# A minibinder against an ACT domain-containing protein

The surface covered by this binder consists of an exposed β-strand, a neighbouring helix and the loop that joins them. It belongs to an ACT domain-containing protein from Candidatus Uhrbacteria. The 86-residue minibinder lays its first strand alongside the target's strand and its first helix against the target's helix. All structures and binding outcomes described here come from computation, not measurement.

Target sequence: MASECVVKAIMKDITIIENDRPGLLASICSAFGRESINIKRFTAHGVGGKAVLTLGVTDPERALRVLRDNQINAVVDHVLIVKLDDKPGALADITLKLKDAGCNLKTAYIVGRNGLQVFVAVSVDEPQRAEMVLGDIIVSEG

Starting binder: SPNSDAAWSFSAEVDDEGKVTVGLGVPDPEEDDEGLDRAIILASEMIVFLRFQINNPNVSEEERENFREALEPAQELLAEYERRRA

In silico complex, binder last:
Amino acid sequence: MASECVVKAIMKDITIIENDRPGLLASICSAFGRESINIKRFTAHGVGGKAVLTLGVTDPERALRVLRDNQINAVVDHVLIVKLDDKPGALADITLKLKDAGCNLKTAYIVGRNGLQVFVAVSVDEPQRAEMVLGDIIVSEG
Amino acid sequence: SPNSDAAWSFSAEVDDEGKVTVGLGVPDPEEDDEGLDRAIILASEMIVFLRFQINNPNVSEEERENFREALEPAQELLAEYERRRA
Repeated sequence: MASECVVKAIMKDITIIENDRPGLLASICSAFGRESINIKRFTAHGVGGKAVLTLGVTDPERALRVLRDNQINAVVDHVLIVKLDDKPGALADITLKLKDAGCNLKTAYIVGRNGLQVFVAVSVDEPQRAEMVLGDIIVSEG
Repeated sequence: SPNSDAAWSFSAEVDDEGKVTVGLGVPDPEEDDEGLDRAIILASEMIVFLRFQINNPNVSEEERENFREALEPAQELLAEYERRRA
């Protein structure tokens, strides 16, 4: 057995949050195809009237430039979409759960609502661990 | 496990071994024409993604072949939705 664990570098994710509209995914794919950007992961979900896309790319700076040139706002962060009850303290509860598991919530903002539920985009410092901890409330698998 | 609270979902992912997995989740398209129109659009966008990756010079030949293998099921899904819409 190896006595040492080698941690590989995590590929950067790019998150896009836009109004849900026909052709958004195709326009992103077209722009990246023209620039021959290598996409290892492309996921998208429609929640609360928004489209939330996560792109796993090997050249994130070039990908961001291409997206900006096509008027698509994007960030370099792994984002999880979680479903919470729309009540006081719900975000605080997941923040504490994450902290107890060794994860820190960096940012959070509401992407949509569905009756008594709110969908929140969260950015964390340990996304794989956060997925394990929050699995039952995650809207999409990252 | 997937969470079914999304109104729709779309995925294409290459794992560490080059295996391509694609997925499309939509509301039951037979319930109304708007849902079926949405499913047609998303299936078409999945096909666009797969074709761009097949033609991308920066993917490996193994990855390219795996994208080719995923294209046929996506095309069949689109054709099925289009038949239901007609």

At the start, the binder's strand forms backbone hydrogen bonds with target Lys40, Phe42, Ala44 and Gly46. Its first helix meets target Leu25, Ala26 and Cys29, and the loop after it reaches target Ser36, Ile37 and Asn38. Each design makes substitutions in the incumbent, the best binder so far, and is compared with it.

## The paired strands and the adjoining helix

Design 1 makes Ser11Thr + Phe49Leu, and predicted affinity rises. Binder Ser11 only grazes target Phe42 and Thr43, whereas threonine, with an extra methyl group and a preference for strands, rests against Thr43. In the binder's helix, Leu49 keeps the phenylalanine's contacts with target Cys29 and Phe42 but gives up Ile39, so this hydrophobic patch does not appear to need an aromatic partner. Either substitution could account for the gain, and both are carried forward.

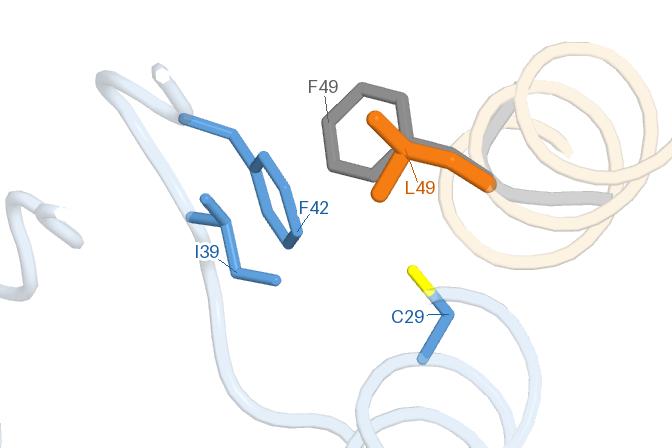
Phe49Leu beside target Cys29, Ile39 and Phe42, with the old side chain in gray, the new one in orange and target residues in blue. The close-ups each come from a single predicted structure, whose polar contacts are dashed; a bond that most other predictions lack is treated as absent in the text.

Design 2, Trp8Ser + Ser9Thr, is predicted to bind far worse. In the incumbent, Trp8 hydrogen-bonds to target Asp20 and spreads across Leu25, Ala44, His45, Gly46 and Ala51, while binder Ser9 makes only glancing contact. The variant cannot be placed reliably on the target. Loss of the broad indole ring is the likely cause, although the pair does not isolate it.

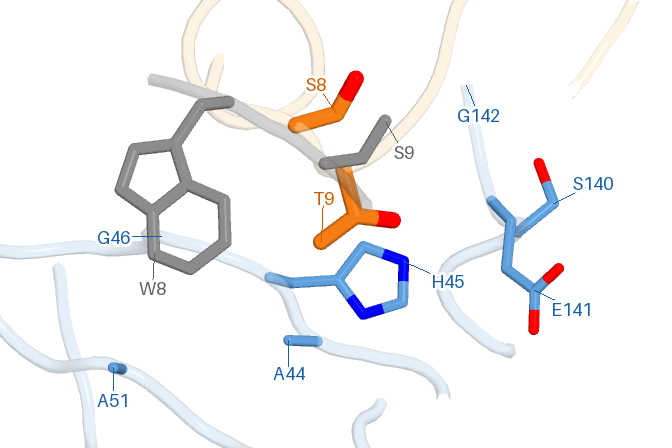
Trp8Ser + Ser9Thr laid onto the incumbent's pose, near target Ala44, His45, Gly46 and Ala51.

With Phe10Met + Glu45Asn + Val48Leu, in design 3, predicted affinity falls steeply. Binder Phe10 lies against target Leu25 and Phe42. Binder Glu45 hydrogen-bonds to the backbone of target Gly23, and binder Val48 just reaches target Ala26 and Cys29. The substitutions reshape neighbouring parts of the interface at once, and with no dependable model of the new complex, the loss cannot be assigned to any one of them.

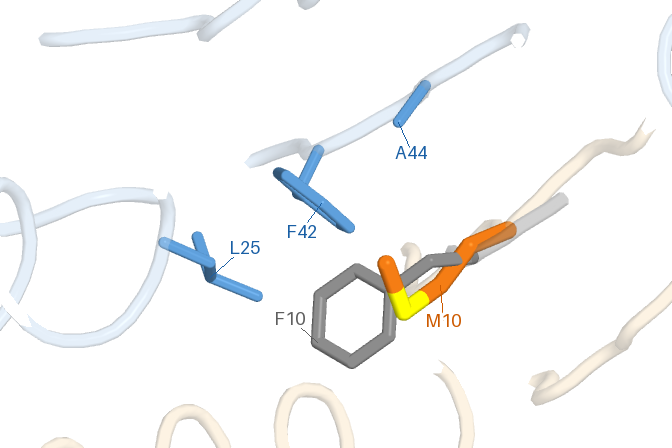
Phe10Met with target Leu25, Phe42 and Ala44.

Design 4 carries Phe10Met + Phe52Thr + Glu82Arg and is predicted to bind better. Binder Met10, flexible and hydrophobic, preserves the contacts with target Leu25 and Phe42 and the backbone bond to Ala44. Binder Thr52 touches only target Cys29, where phenylalanine also covers Ser30 and Gly33. Binder position 82 has no lasting contact in either form.

The pose also shifts. Binder Glu13 gains contact with target Ile110 and a salt bridge to Arg113, and binder Val14 pairs its backbone with target Val111. Meanwhile, binder Ala7 loses its bond to target Gly46, and binder Trp8 leaves target Leu25 and Ala51. No single substitution can be credited, and all three enter the incumbent.

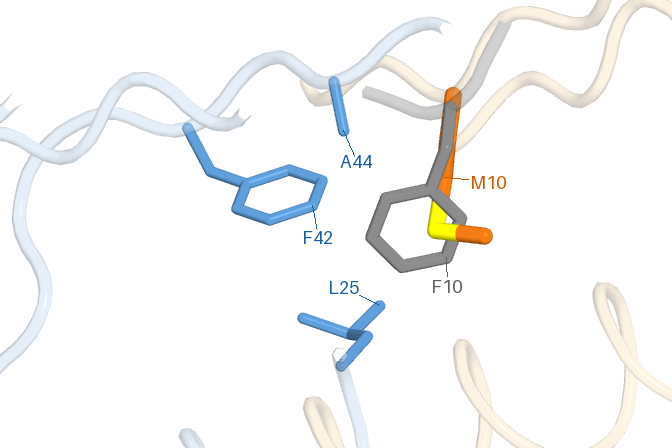
Phe10Met near target Leu25, Phe42 and Ala44, with the old binder laid onto the new pose.

Trp8Ser + Glu72Ala, design 5, brings a large fall in predicted affinity. Even in the shifted pose, binder Trp8 bonds to target Asp20 and covers Ala44, His45 and Gly46, whereas binder Glu72 has no steady partner on the target. No convincing complex emerges, probably because serine is too short to span that surface or reach the aspartate.

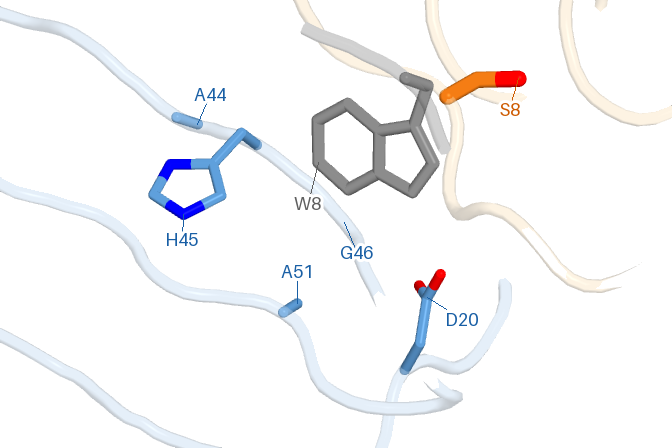
Trp8Ser superimposed on the incumbent's pose, among target Asp20, Ala44, His45, Gly46 and Ala51.

## The target's helix and the loop beyond it

Design 6, Thr52Ile + Pro57Tyr + Phe67Leu, is predicted to bind much worse. Binder Ile52 adds target Ser30 to the existing Cys29 contact, binder Tyr57 meets target Ser36 as proline does, and binder Leu67 loses a faint contact with target Ile39. The pose moves again: binder Asp5 gains a salt bridge to target Lys83 and binder Ala7 regains its backbone bond, while the links to target Ile110, Val111 and Arg113 gained in design 4 disappear. These exchanges do not clearly explain so large a loss.

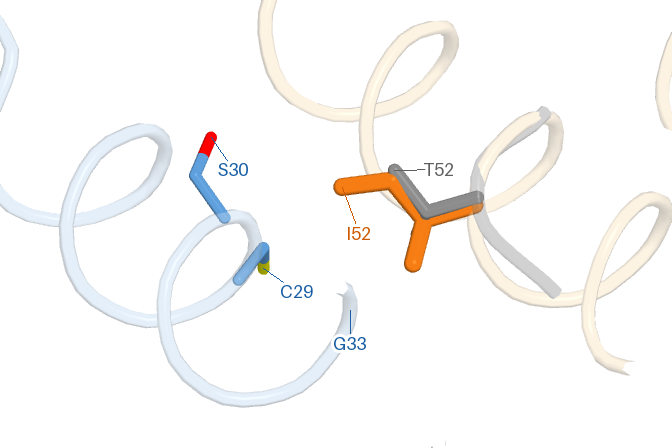
Thr52Ile by target Cys29, Ser30 and Gly33, with the old binder laid onto the new pose.

In design 7, Trp8Ser + Ser9Thr + Glu45Asp, predicted affinity falls sharply. The incumbent's Glu45 hydrogen-bonds to the backbone of target Gly23 through Ala26, where the start of a helix offers amide groups to a carboxylate. Aspartate keeps the charge with less reach. The variant has no trustworthy pose, but since it also removes the binder's Trp8 ring, it says little about aspartate itself.

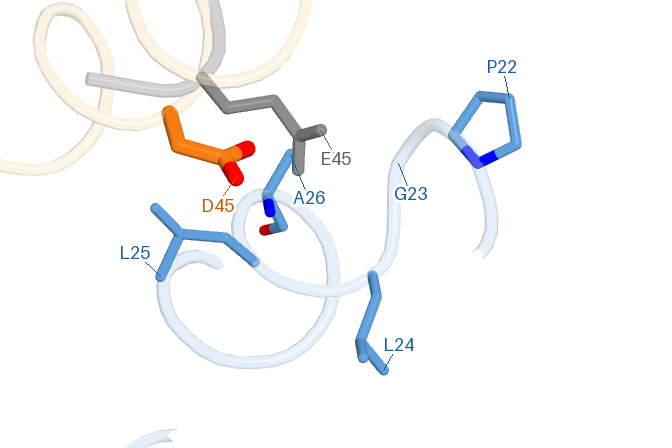
Glu45Asp placed on the incumbent's pose, beside target Pro22 through Ala26.

Design 8 makes Asn56Tyr alone and is predicted to bind far worse. Binder Asn56 sits against target Ser36 and hydrogen-bonds to the backbone of Ile37. With tyrosine, the binder finds no well-defined position. The loss belongs to this substitution, and it suggests that the target's loop suits a compact amide, whose bonding geometry a long phenolic side chain cannot reproduce.

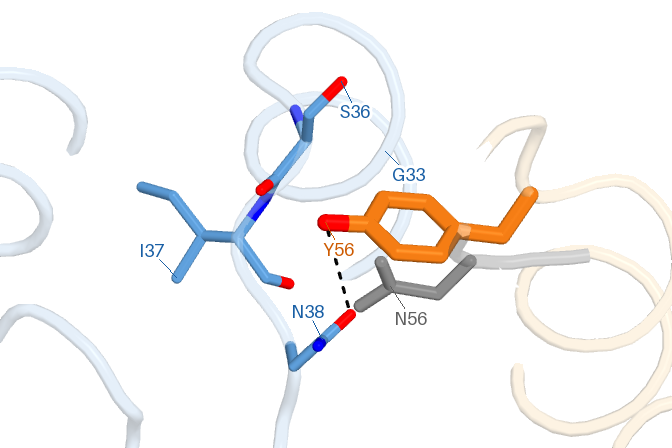
Asn56Tyr with target Gly33, Ser36, Ile37 and Asn38.

## The two ends of the binder's strand

Predicted affinity falls a long way with Trp8Ser + Glu13Asp, design 9. One substitution removes the ring that bonds to target Asp20, and the other shortens the side chain that touches target Ile110 and pairs with Arg113. The new arrangement is uncertain. The earlier Trp8Ser designs suggest that losing the tryptophan could be enough.

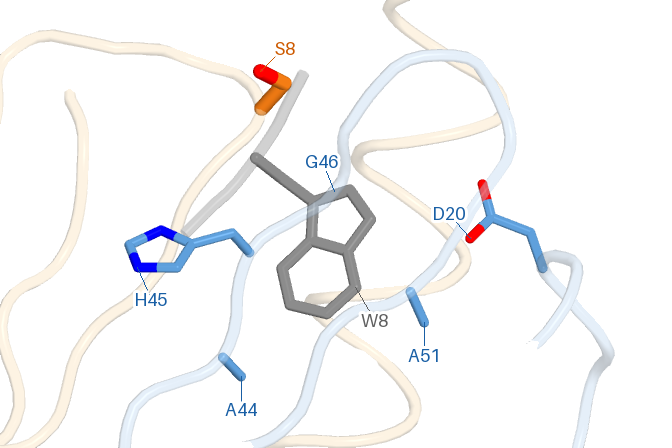
Trp8Ser with target Asp20, Ala44, His45, Gly46 and Ala51.

Design 10, Val14Tyr + Asp15Ala, is predicted to bind much worse. Binder Val14 makes backbone hydrogen bonds with target Val111 and Arg113, and binder Asp15 merely brushes that arginine. Tyrosine could in principle make the same backbone bonds, yet no reliable complex forms in the model. Its bulk may obstruct the pairing, though removal of the neighbouring charge may also matter.

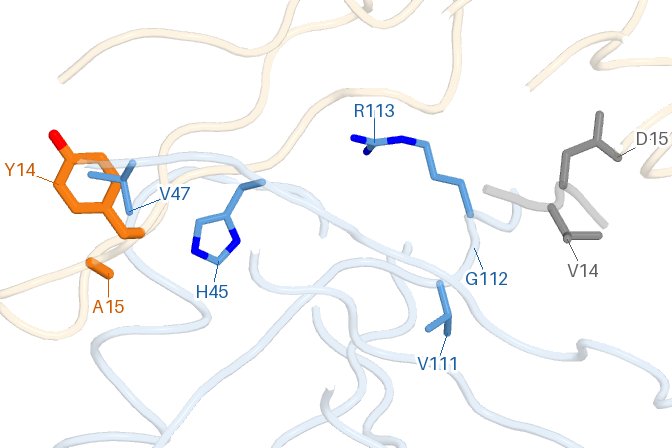
Val14Tyr + Asp15Ala laid onto the incumbent's pose, near target Val111, Gly112 and Arg113.

For design 11, Glu13Trp + Leu49Met + Gln53Tyr, predicted affinity falls heavily. Tryptophan cannot keep the salt bridge from binder Glu13 to target Arg113, and methionine alters the side chain facing target Cys29 and Phe42. Tyrosine replaces the amide of binder Gln53, which bonds to the backbone of target Ile37 and Ile39. The lost polar contacts are plausible causes, but the variant's placement is too uncertain to confirm this.

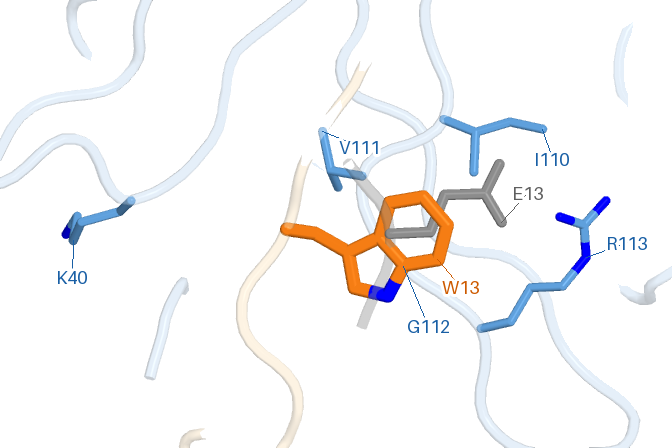
Glu13Trp with target Lys40 and Ile110 through Arg113.

Design 12 introduces Trp8Met + Asp15Val and is predicted to bind far worse. Binder Asp15 has only marginal contact with the target, so suspicion rests mainly on position 8, although there is no settled pose to inspect. Methionine is hydrophobic but offers neither a flat ring nor a hydrogen-bond donor for target Asp20, which suggests that hydrophobicity alone is insufficient here.

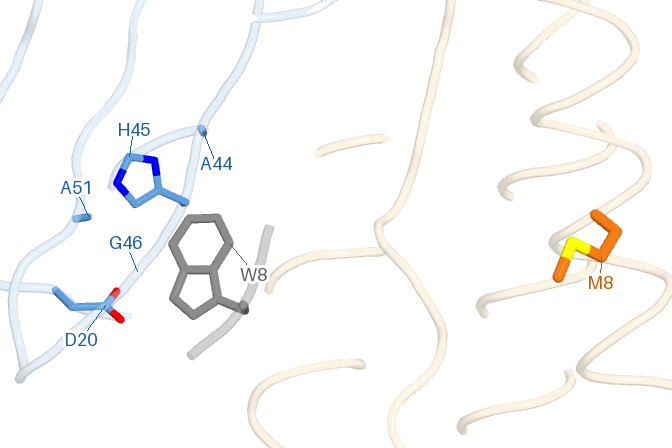
Trp8Met set on the incumbent's pose, among target Asp20, Ala44, His45, Gly46 and Ala51.

With Asp15Glu + Asp16Tyr + Asn56Leu, design 13 shows a steep fall in predicted affinity. The incumbent's Asp15 skims target Arg113, and its Asp16 leans on target Asn114. The new contacts cannot be modelled with confidence. Leucine at binder position 56 is close to asparagine in size but cannot make its hydrogen bond to target Ile37. That explanation agrees with design 8, without clearing the other substitutions.

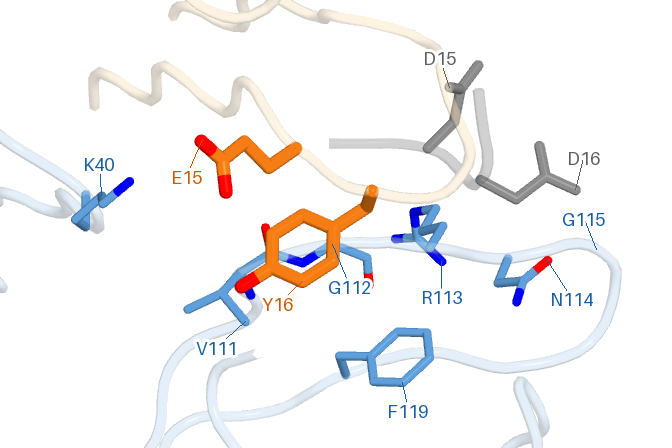
Asp15Glu + Asp16Tyr laid onto the incumbent's pose, near target Lys40, Arg113, Asn114 and Phe119.

Design 14, Val14Ile + Asp16Glu, is predicted to bind worse. Binder Ile14 touches target Lys40 and pairs with its backbone, in place of valine's bonds to target Val111 and Arg113. Binder Glu16 loses the contact with target Asn114. Elsewhere, binder Glu13 loses its salt bridge, while binder Trp8, Thr11 and Asn56 gain contacts with target Ala51, Thr43 and Asn38, respectively. This mixture gives no clear reason for the decline, and design 4 remains the incumbent.

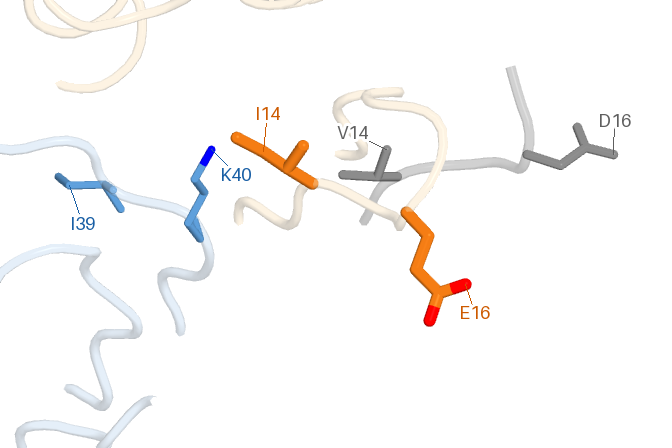
Val14Ile + Asp16Glu near target Ile39 and Lys40, with the old binder laid onto the new pose.

## The start of the target's helix and the central strand

Design 15 makes Glu45Asn alone, and predicted affinity rises. Binder Asn45 stays against target Leu25 and Ala26 but gives up the glutamate's hydrogen bonds to the target backbone. The pose shifts so that binder Trp8 regains target Leu25 and Ala51 and binder Thr11 regains target Thr43, while the links to target Ile110, Val111 and Arg113 are lost. The shorter, neutral side chain may let the strand seat better, although design 14 makes some of the same exchanges without benefit.

Asn45 is carried forward. Phe10Met and Glu45Asn now coexist in the incumbent, so the loss in design 3 probably reflects Val48Leu or that design's different background, which includes Phe52.

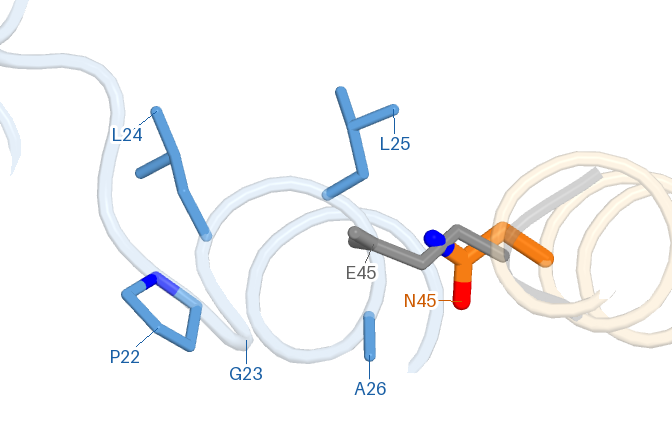
Glu45Asn with target Pro22, Gly23, Leu24, Leu25 and Ala26.

Met10Tyr, design 16, is predicted to bind much worse. Binder Met10 contacts target Phe42 while its backbone pairs with target Ala44, and the tyrosine variant has no credible docked position. Since both phenylalanine and methionine are accommodated here, the likely difficulty is tyrosine's hydroxyl, which adds length and polarity in a hydrophobic space.

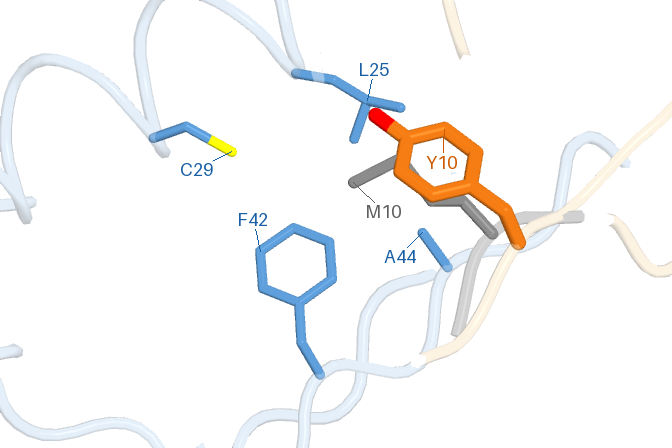
Met10Tyr superimposed on the incumbent's pose, by target Leu25, Cys29, Phe42 and Ala44.

In design 17, Ser9Thr leaves predicted affinity essentially unchanged. Either side chain rests against target His45, so the extra methyl group appears to add little, and the incumbent keeps serine. This result strengthens the case against Trp8Ser in design 2.

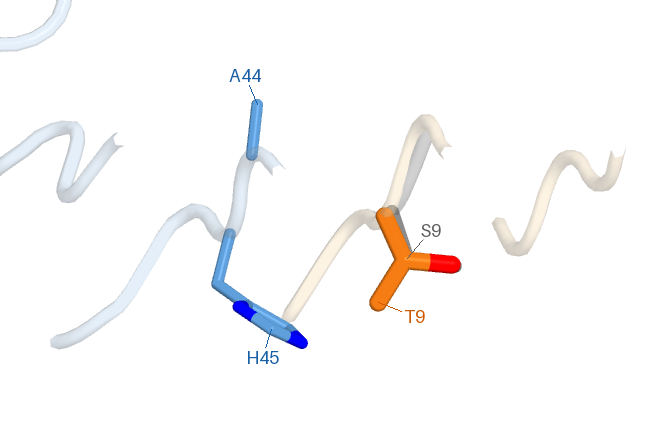
Ser9Thr beside target Ala44 and His45, with the old binder laid onto the new pose.

Design 18 combines Ala12Asn + Asn45Ile + Gln53Trp, and predicted affinity falls greatly. In the incumbent, Ala12 pairs with the backbone of target Phe42, Asn45 touches target Leu25 and Ala26, and Gln53 bonds to the backbone of target Ile37 and Ile39. The variant yields no secure pose. As in design 11, a bulky aromatic replaces the glutamine's amide, a plausible cause that neither design isolates.

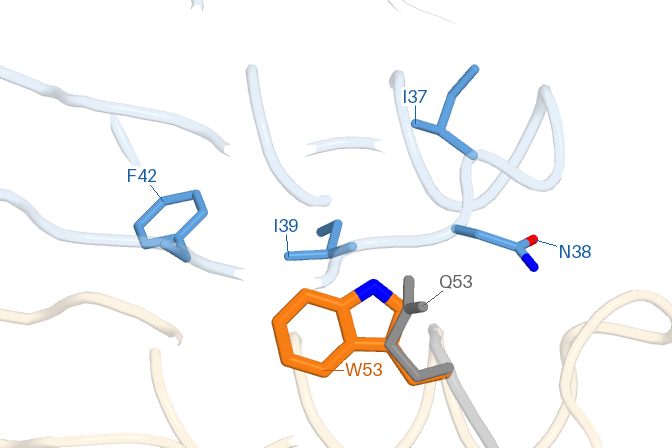
Gln53Trp laid onto the incumbent's pose, near target Ile37, Asn38, Ile39 and Phe42.

## The interface as a whole

The best binder overall is design 15, which carries Phe10Met + Ser11Thr + Glu45Asn + Phe49Leu + Phe52Thr + Glu82Arg. It is predicted to bind far better than the starting binder, and its interface is modelled with confidence.

Final binder: SPNSDAAWSMTAEVDDEGKVTVGLGVPDPEEDDEGLDRAIILASNMIVLLRTQINNPNVSEEERENFREALEPAQELLAEYRRRRA

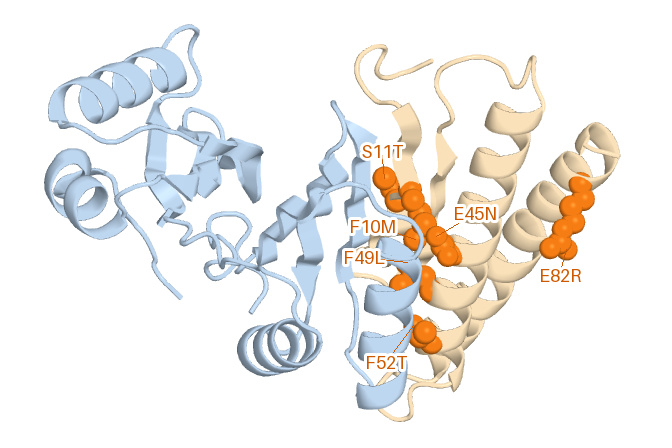
The whole final complex, with the target in pale blue, the binder in pale orange and the side chains that differ from the start as orange spheres.

The predictions favor a binder strand whose positions 7, 8, 10, 12 and 14 pair with the target backbone between Lys40 and Gly46. Tryptophan is favored at binder position 8, where it combines a broad ring with a hydrogen bond to target Asp20. Every design that replaces it is predicted to bind far worse, though each has other substitutions too. Binder position 10 suits methionine or phenylalanine against target Phe42, but not tyrosine. Along the same strand, position 9 accepts serine or threonine, threonine at 11 meets target Thr43, and neither design that enlarges Val14 is favored.

On the binder's helix, the favored side chains are modest in size: Asn45 against target Leu25 and Ala26, Leu49 against target Cys29 and Phe42, and Thr52 beside target Gly33. Only the benefit of Asn45 is shown in isolation. The target loop from Ser36 to Ile39 is best served by the hydrogen-bonding amides of binder Gln53 and Asn56, with binder Glu63 forming a salt bridge to target Lys40 nearby. The predictions argue against aromatic replacements for those amides, or leucine at position 56, and they do not require contact with target Ile110 through Arg113.